# Mutating an antibody Fv against a Sphingobacteriales phosphatase-domain protein

The target was the phosphotyrosine protein phosphatase I domain-containing protein from Sphingobacteriales bacterium UPWRP_1.

Target sequence: MQHETPASVNLLFVCMGNTCRSPMAAAFARKLLGKGATVQSAGIAVTAIMPSLQAVKALQLIYKTDISAHCPRPVQEFALDGFTHIIALDSYVMTFLADRYPVIASKLYAWNIADPYGGNEAEYADCAAQILQRLQLWCAETGLLPAP

Starting Fv, numbered sequentially along each chain: VH: EVQLVESGPALVKPTQTLTLTCSFSGFSLSTVGVGVSWIRQPPGKALEWLALILQLVINTYITYSSSLKTRLTISKDTSKSQVVLTMTNMDPVDTATYYCARVTTPSPKGHFGMDLWGRGTLVTVSS VL: QPVLTQPPSASGTPGQRVTISCSGSSSNFGNYSISWYQQVPGTAPKLLIYGNNKRLSGVPDRFSGSKSATSASLAISGLQSEDEADYYCAARDLTVPLYWVFGGGTKLTVL

Predicted starting complex, target first:
């Protein structure tokens, strides 16, 4: 048996604006899981057309990962039933999704990653580091790991 | 068979540094999602979690009890199948049985648990 | 210091169902993953339940766990004399780094 089953893991990361936390999480998840997962990100209150410059800078300079081409998208554009896992980056986003989309409750996960908006470069770098650490723990816990 | 065994001194004087070793077999700390935790229990009192060392995809993950973190250091030697806990500035209130425990995501998966414990080692802190 | 409250004792007779509660004072309790440990006096703790309601392999199905927004419970049906032990809940907040907090423990007596 040479090939694994086709990728069946579809991840959606959701934060407030889809300019910082969720695009960073999605970029990390793509690198960590590779071809094993399809990964997207969204926001519950999107007002911008591009990612936060501080988030772009943090990921590029520290993690050599380019998210500058990301276009923020509202969560309403997605057919949520098509995802296997939906990750709310904080409890406010979790509550919003659970209230508005009760049928996804069994696939909904919450992290407690503070929004770095209004912060300095160090706070954005710390946010990225927290997301990467939480992602690795979450992957180990849920069994979403690269094959050995 | 998976086993963990704690070793170290039975008696420590106040202000001394305690060093405990957890020797284990039947699993590896190079396996992603597997770790070792330390827990203590003063005589007749509740369990208190101390520290965790856990293997992740790109690095080793370490956490400590927030109240004790300035006194604790945890490390591993994967080739010897050992985890070492160091606790500085011991005091009589630190008298307890110290346990090491394996941390995994047991079956059915989805959450970490301390799924196998050593028998514990009693450490008395007395002048 | 632990934020989890357990009754200090509980009792039952063989064949009965006993529940042991574990409550938190935090509004964040809903995000906790609750584990339950059994400790027979003089021995190391043994994991029974993790992830609120998942039974470790080899644990009898008469042990079960449940959780609400503010509390968790361990239930033991068909109580047996060997169930006499101390029972600890432990919590992990799923939204933060991995660590555990233990409850104060409940001494279960089988009459």
């Amino acid at each position: 048996m040479q090939h694994e089953t086709p990728a069946s893991v579809n991840l959606l990361f959701v934060c407030m604006g889809n300019t910082c936390r969720s695009p960073m999480a999605a970029a990390f998840a793509r690198k960590l899981l590779g071809k094993g997962a399809t990964v997207q990100s969204a926001g519950i209150a999107v007002t911008a057309i591009m990612p936060s410059l501080q988030a772009v800078k943090a990921l590029q300079l520290i993690y050599k990962t380019d998210i500058s081409a990301h276009c923020p998208r509202p969560v309403q554009e997605f057919a949520l039933d098509g995802f296997t896992h939906i990750i709310a980056l904080d409890s406010y986003v979790m509550t919003f999704l659970a209230d508005r989309y009760p049928v996804i409750a069994s696939k909904l996960y919450a992290w407690n990653i503070a929004d770095p908006y209004g912060g300095n470069e160090a706070e954005y770098a710390d946010c990225a580091a927290q997301i990467l650490q939480r992602l690795q723990l979450w992957c180990a816990e849920t069994g979403l790991l690269p094959a050995p | 068979e998976v086993q963990l065994v704690e070793s170290g001194p039975a008696l420590v004087k106040p202000t001394q540094t305690l060093t405990l070793t957890c020797s284990f077999s039947g699993f590896s700390l190079s396996t992603v999602g597997v770790g070792v935790s330390w827990i203590r229990q003063p005589p007749g009192k509740a369990l208190e979690w101390l520290a965790l060392i856990l293997q992740l995809v790109i690095n080793t993950y370490i956490t400590y009890s927030s109240s004790l973190k300035t006194r604790l250091t945890i490390s591993k030697d994967t080739s010897k199948s050992q985890v070492v806990l160091t606790m500085t500035n011991m005091d009589p209130v630190d008298t307890a049985t110290y346990y090491c425990a394996r941390v995994t995501t047991p079956s059915p998966k989805g959450h970490f648990g301390m799924d196998l414990w050593g028998r514990g080692t009693l450490v008395t802190v007395s002048s | 210091q632990p934020v989890l409250t357990q009754p200090p004792s509980a009792s039952g007779t063989p064949g009965q169902r006993v529940t042991i509660s574990c409550s938190g004072s935090s509004s964040n309790f809903g995000n906790y993953s609750i584990s339950w440990y059994q400790q027979v006096p003089g021995t190391a703790p043994k994991l029974l339940i993790y992830g609120n309601n998942k039974r470790l392999s080899g644990v009898p199905d008469r042990f079960s766990g449940s959780k609400s927004a503010t509390s968790a419970s361990l239930a033991i049906s068909g109580l047996q004399s060997e169930d006499e032990a101390d029972y600890y809940c432990a919590a992990r907040d799923l939204t933060v780094p991995l660590y555990w907090v233990f409850g104060g423990g409940t001494k279960l007596t089988v009459l």

Every structure described here, and every gain, loss or tie, was estimated by computation rather than measured.

## VH F112I

Our first candidate put isoleucine in place of VH Phe112, a CDR-H3 residue that lay against target Ala140 and Glu141 and made a backbone hydrogen bond to the latter. Predicted binding was sharply reduced, and the starting design remained our reference. The Fv could no longer be placed reliably, perhaps because a branched side chain could not stand in for the flat ring.

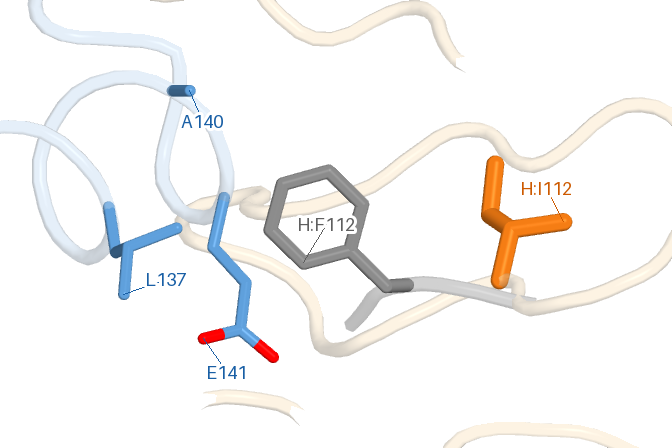
VH F112I laid onto the earlier pose, with the old side chain gray, the new one orange, and target Leu137, Ala140 and Glu141 blue. Only one of the repeated predictions is pictured each time, with dashes for its possible hydrogen bonds; the text follows the consensus of the predictions, so the two can differ.

## VH N59S

In CDR-H2, VH Asn59 hydrogen-bonded to target Gln136. With serine there, predicted binding was essentially unchanged, and the reference stayed. Serine only grazed Gln136, while VH Phe112 and VL Leu98 gained contact with target Leu137. The hydrogen bond was apparently dispensable, or its loss was offset.

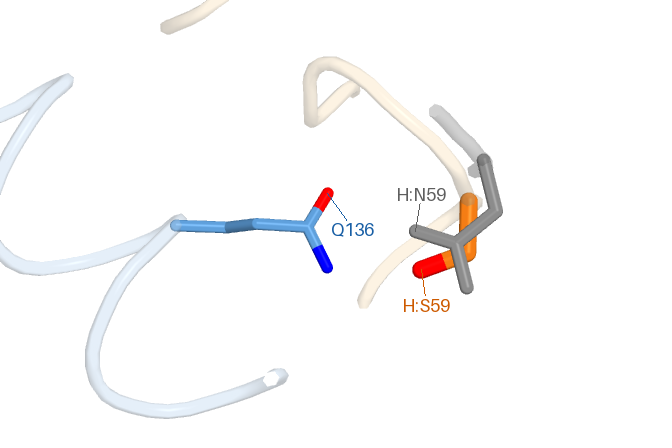
VH N59S beside target Gln136.

## VH F112Y

Back at VH Phe112, tyrosine added a hydroxyl to the ring that met target Ala140 and Glu141. This candidate scored far below the reference and had no dependable binding geometry. Aromatic character alone seemed insufficient: taken with isoleucine, the result suggested a close fit to phenylalanine's shape.

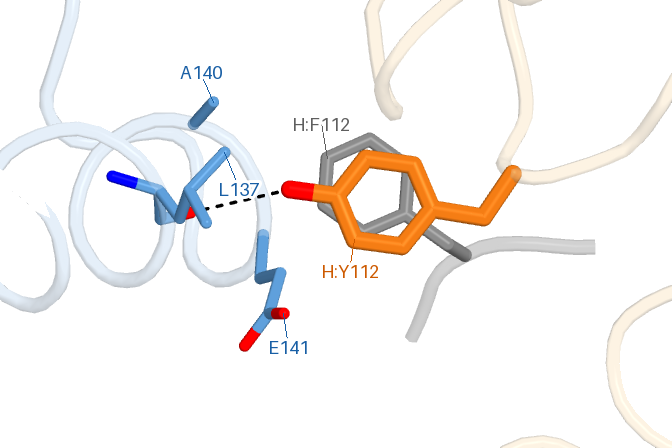
VH F112Y with target Leu137, Ala140 and Glu141.

## VH L54A

VH Leu54, in CDR-H2, only brushed target Leu137. Trimming it to alanine gave a much poorer predicted binder, whose position on the target was uncertain. So faint a contact did not explain the loss, though the leucine may have supported its own loop.

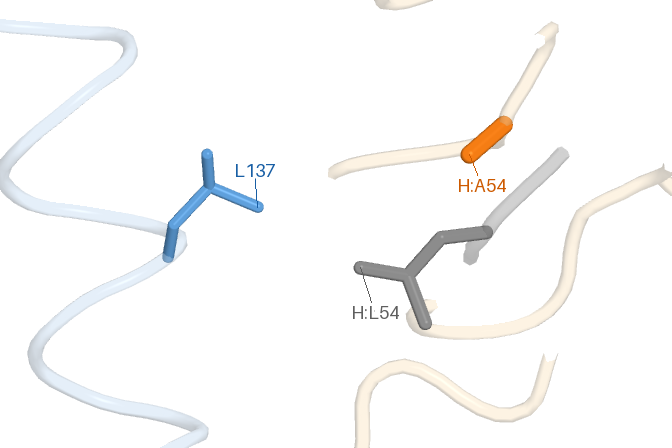
VH L54A near target Leu137.

## VL V96H

Over in CDR-L3, histidine replaced VL Val96, which sat just within reach of target Asn112 and Arg134. The mutation was expected to reduce affinity. Yet histidine packed against Asn112 and hydrogen-bonded to it, and contacts appeared elsewhere with target Leu137 and Thr142. Those gains left the decline unexplained.

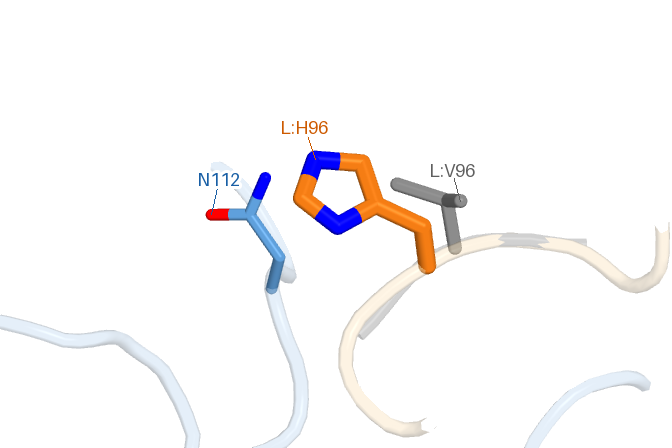
VL V96H next to target Asn112.

## VH L56F

VH Leu56 of CDR-H2 rested on target Gln136 and Leu137, both in a helix. With phenylalanine in its place, predicted binding fell steeply. No convincing complex emerged, possibly because the rigid ring was too bulky for the space leucine had filled.

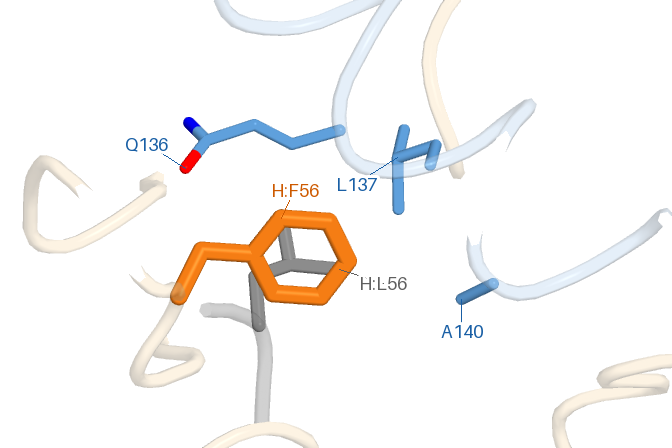
VH L56F with target Gln136, Leu137 and Ala140.

## VL T95Y

The next candidate had tyrosine for VL Thr95, which touched target Ala110 and shared a backbone-to-backbone hydrogen bond with Asn112 on the same strand. It was expected to be a much weaker binder, and its placement was unresolved. Backbone pairing requires a close approach, which a large ring may have prevented.

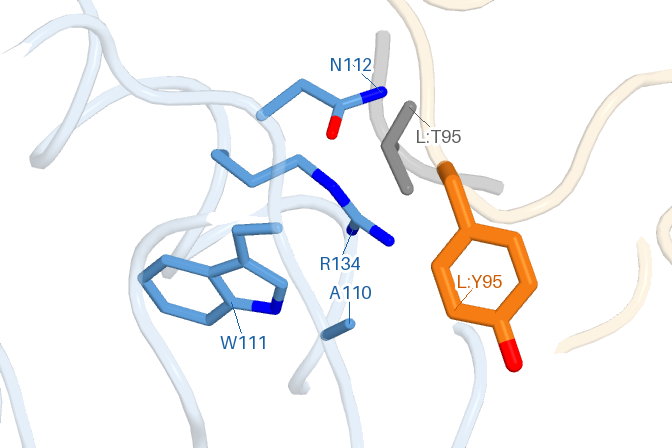
VL T95Y among target Ala110, Trp111, Asn112 and Arg134.

## VL L94Y

Next door, VL Leu94 made a backbone hydrogen bond to target Arg134. The candidate with tyrosine here scored far below the reference and yielded no trustworthy arrangement. Tyrosine offered the same backbone atoms, so the difficulty presumably lay in side-chain fit or loop shape.

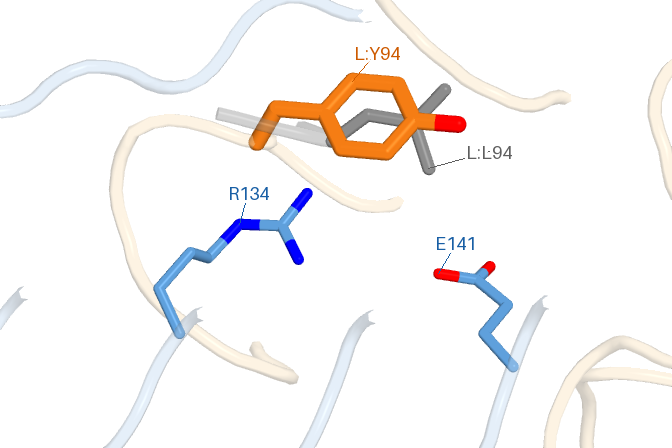
VL L94Y superimposed on the earlier pose, with target Arg134 and Glu141.

## VH V57L and VH G110K

Two mutations now came together. VH Val57 in CDR-H2, which contacted target Leu32 and made a backbone hydrogen bond to Gln136, became leucine. VH Gly110 in CDR-H3, which skimmed target Glu141, became lysine. Predicted binding was improved, and both were carried into the new reference.

Leucine kept the old contacts and also reached target Leu145 and Pro146, while lysine only glanced off target Tyr109 and Glu141. VH Phe112 and VL Leu98 picked up target Leu137. Broader hydrophobic burial and a positive charge near Glu141 were both plausible reasons, but neither mutation was tested alone.

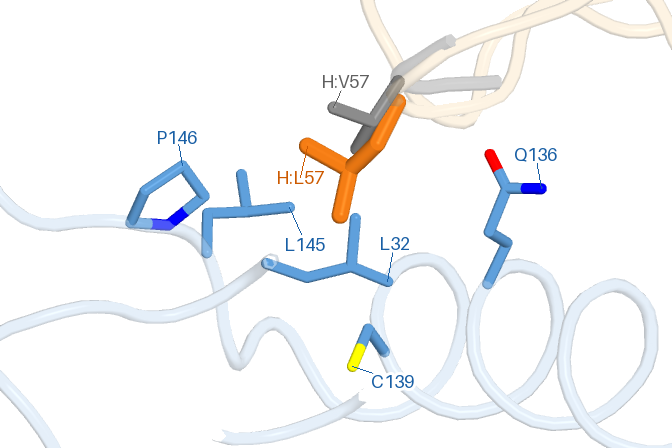
VH V57L with target Leu32, Gln136, Cys139, Leu145 and Pro146.

## VL L94K

Lysine then replaced VL Leu94, the backbone partner of target Arg134. Against the new reference, predicted binding was greatly reduced. That hydrogen bond survived, but VH Phe112 lost its contact with target Leu137 and its bond to Glu141. Repulsion from Arg134 may have contributed, although the uncharged tyrosine's result pointed to a broader need for leucine's shape.

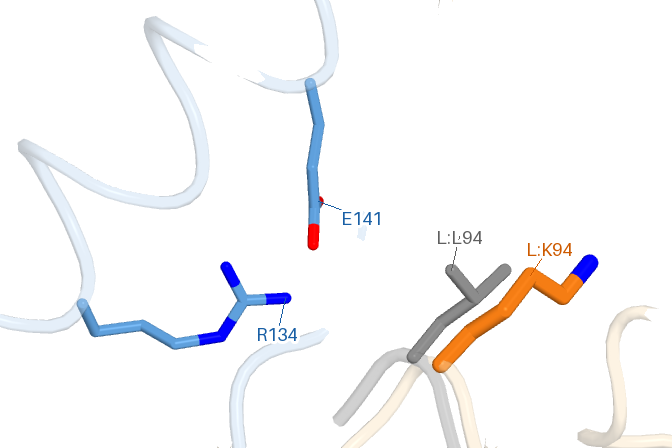
VL L94K beside target Arg134 and Glu141.

## VH K110E and VL L94A

This candidate reversed the charge of VH Lys110, on the fringe of target Tyr109 and Glu141, and shortened VL Leu94, by target Arg134, to alanine. It was a far poorer predicted binder. Alanine kept the backbone bond and glutamate stayed marginally in touch with Glu141, but VH Phe112 and VL Leu98 let go of target Leu137. Charge repulsion, the missing leucine or both could have been responsible.

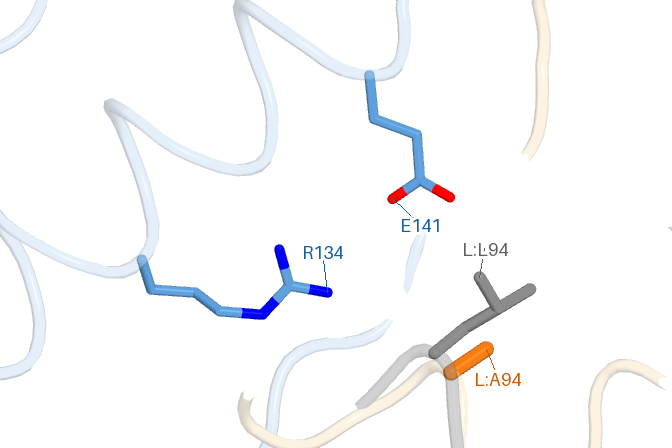
VL L94A with target Arg134 and Glu141.

## VH I58Q

VH Ile58 in CDR-H2 leaned on target Leu132 and Gln136, with a backbone hydrogen bond to the latter. Changing it to glutamine was expected to reduce affinity severely. The binding mode became uncertain, perhaps because a polar amide was a poor neighbor for Leu132.

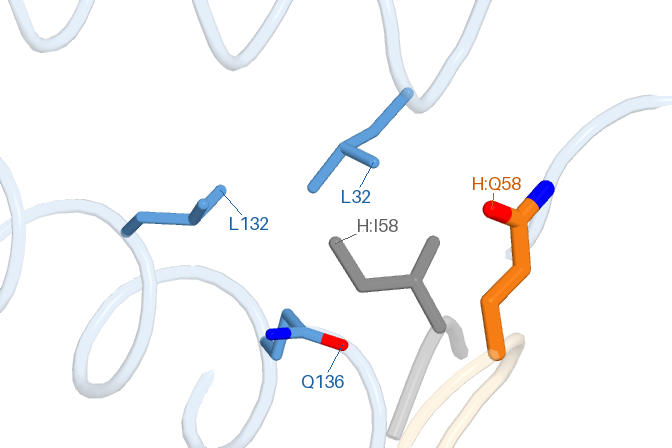
VH I58Q laid over the earlier pose, with target Leu32, Leu132 and Gln136.

## VH T105R

In CDR-H3, arginine took the place of VH Thr105, which sat against target Glu141. The candidate scored below the reference. Arginine touched Glu141 and also target Thr142, but formed no salt bridge, so confining its long, charged side chain may have cost more than it returned.

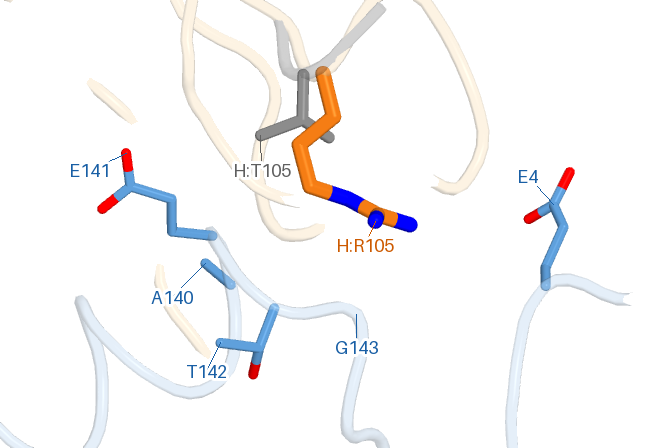
VH T105R with target Glu4, Ala140, Glu141, Thr142 and Gly143.

## VL P97D

VL Pro97 in CDR-L3 had no consistent contact with the target. Its mutation to aspartate was expected to enhance affinity, and this candidate became the reference. Aspartate formed a salt bridge with target Arg134, and VL Thr95 gained a backbone hydrogen bond to the same arginine. Charge pairing probably helped, as might freeing the backbone from proline's ring.

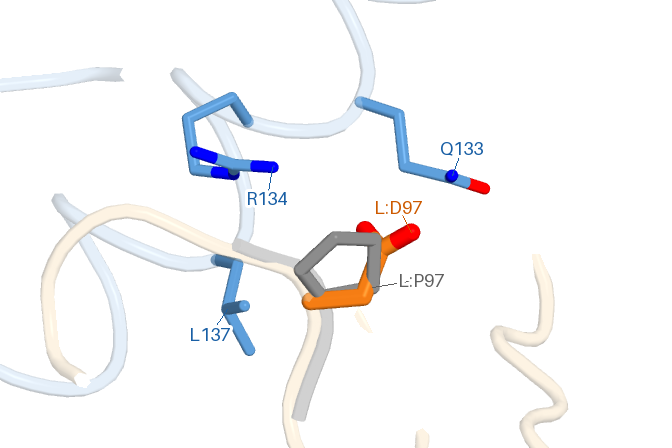
VL P97D with target Gln133, Arg134 and Leu137.

## VH Y61M

Methionine replaced VH Tyr61, which lay over target Gln133 and Leu137 from CDR-H2. The result was a better predicted binder, so the mutation joined the reference. The contact partners were the same and offered no explanation, though a flexible, nonpolar chain may have followed the helix surface more closely.

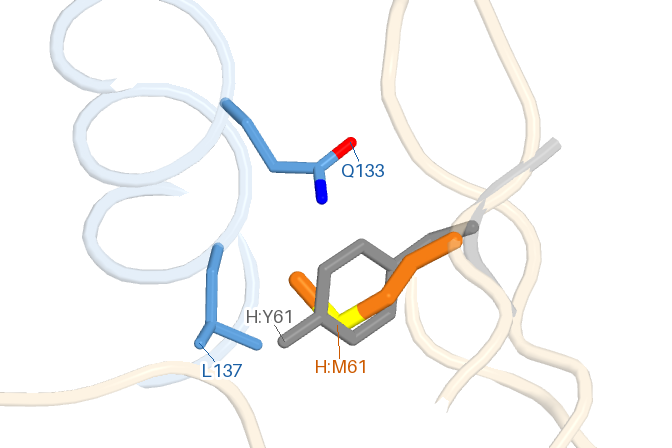
VH Y61M beside target Gln133 and Leu137.

## VH I58V and VH T105V

Valine went in at both VH Ile58, which by now contacted just target Gln136, and VH Thr105, against target Glu141. This candidate scored far below the reference and was not kept. VH Val58 preserved the packing and backbone bond, and VH Val105 spread onto target Leu137 and Ala140. Meanwhile, VH Phe112 lost those same residues, and VL Arg92 lost its packing against Glu141. VH Val105 may have displaced the ring, but the two mutations' effects could not be separated.

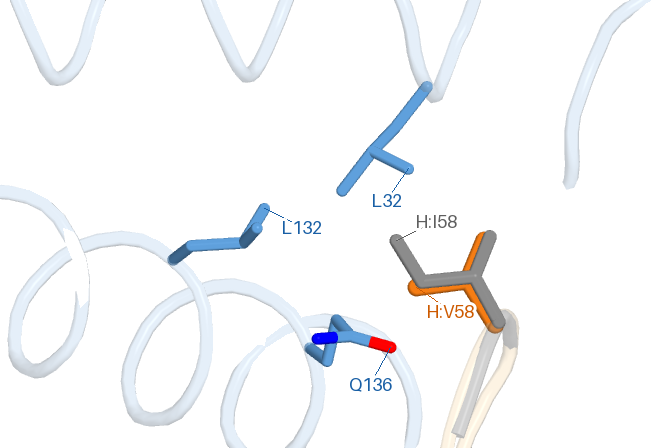
VH I58V with target Leu32, Leu132 and Gln136.

## VH V57L, Y61M and G110K with VL P97D

The best design overall carried these four mutations. It was expected to be a much stronger binder than the starting Fv, and its interface was modelled with confidence.

Final sequence: VH: EVQLVESGPALVKPTQTLTLTCSFSGFSLSTVGVGVSWIRQPPGKALEWLALILQLLINTMITYSSSLKTRLTISKDTSKSQVVLTMTNMDPVDTATYYCARVTTPSPKKHFGMDLWGRGTLVTVSS VL: QPVLTQPPSASGTPGQRVTISCSGSSSNFGNYSISWYQQVPGTAPKLLIYGNNKRLSGVPDRFSGSKSATSASLAISGLQSEDEADYYCAARDLTVDLYWVFGGGTKLTVL

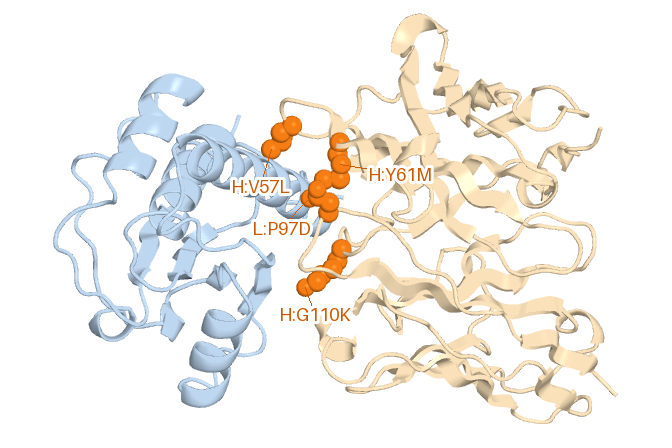
The whole final complex, with the target pale blue, the binder pale orange and the side chains changed from the start as orange spheres.

So what did this target want? The predictions favored well-fitted nonpolar side chains along its helical stretch from Gln133 to Glu141: VH Leu56, Ile58, Met61 and Phe112, with VL Leu98. Beside them, VH Leu57 reached target Leu32 and Pro146, though it was never separated from VH G110K.

Polar contacts surrounded that packing. CDR-H2 made backbone hydrogen bonds to target Gln136, VL Arg92 formed a salt bridge with target Glu141, and the small VL Thr95 paired with the target strand at Asn112. Aspartate was favored at VL position 97, where it first bridged to target Arg134 and, in the final model, hydrogen-bonded to Gln133 instead.

The predictions argued against the aromatic replacements at VH Leu56 and VL Leu94, Thr95 and Val96, against lysine at VL Leu94 or arginine at VH Thr105, and against glutamine at VH Ile58. They also favored leaving VH Phe112 and Leu54 alone. Here, a residue with little target contact could matter greatly, and extra contacts did not guarantee better predicted binding.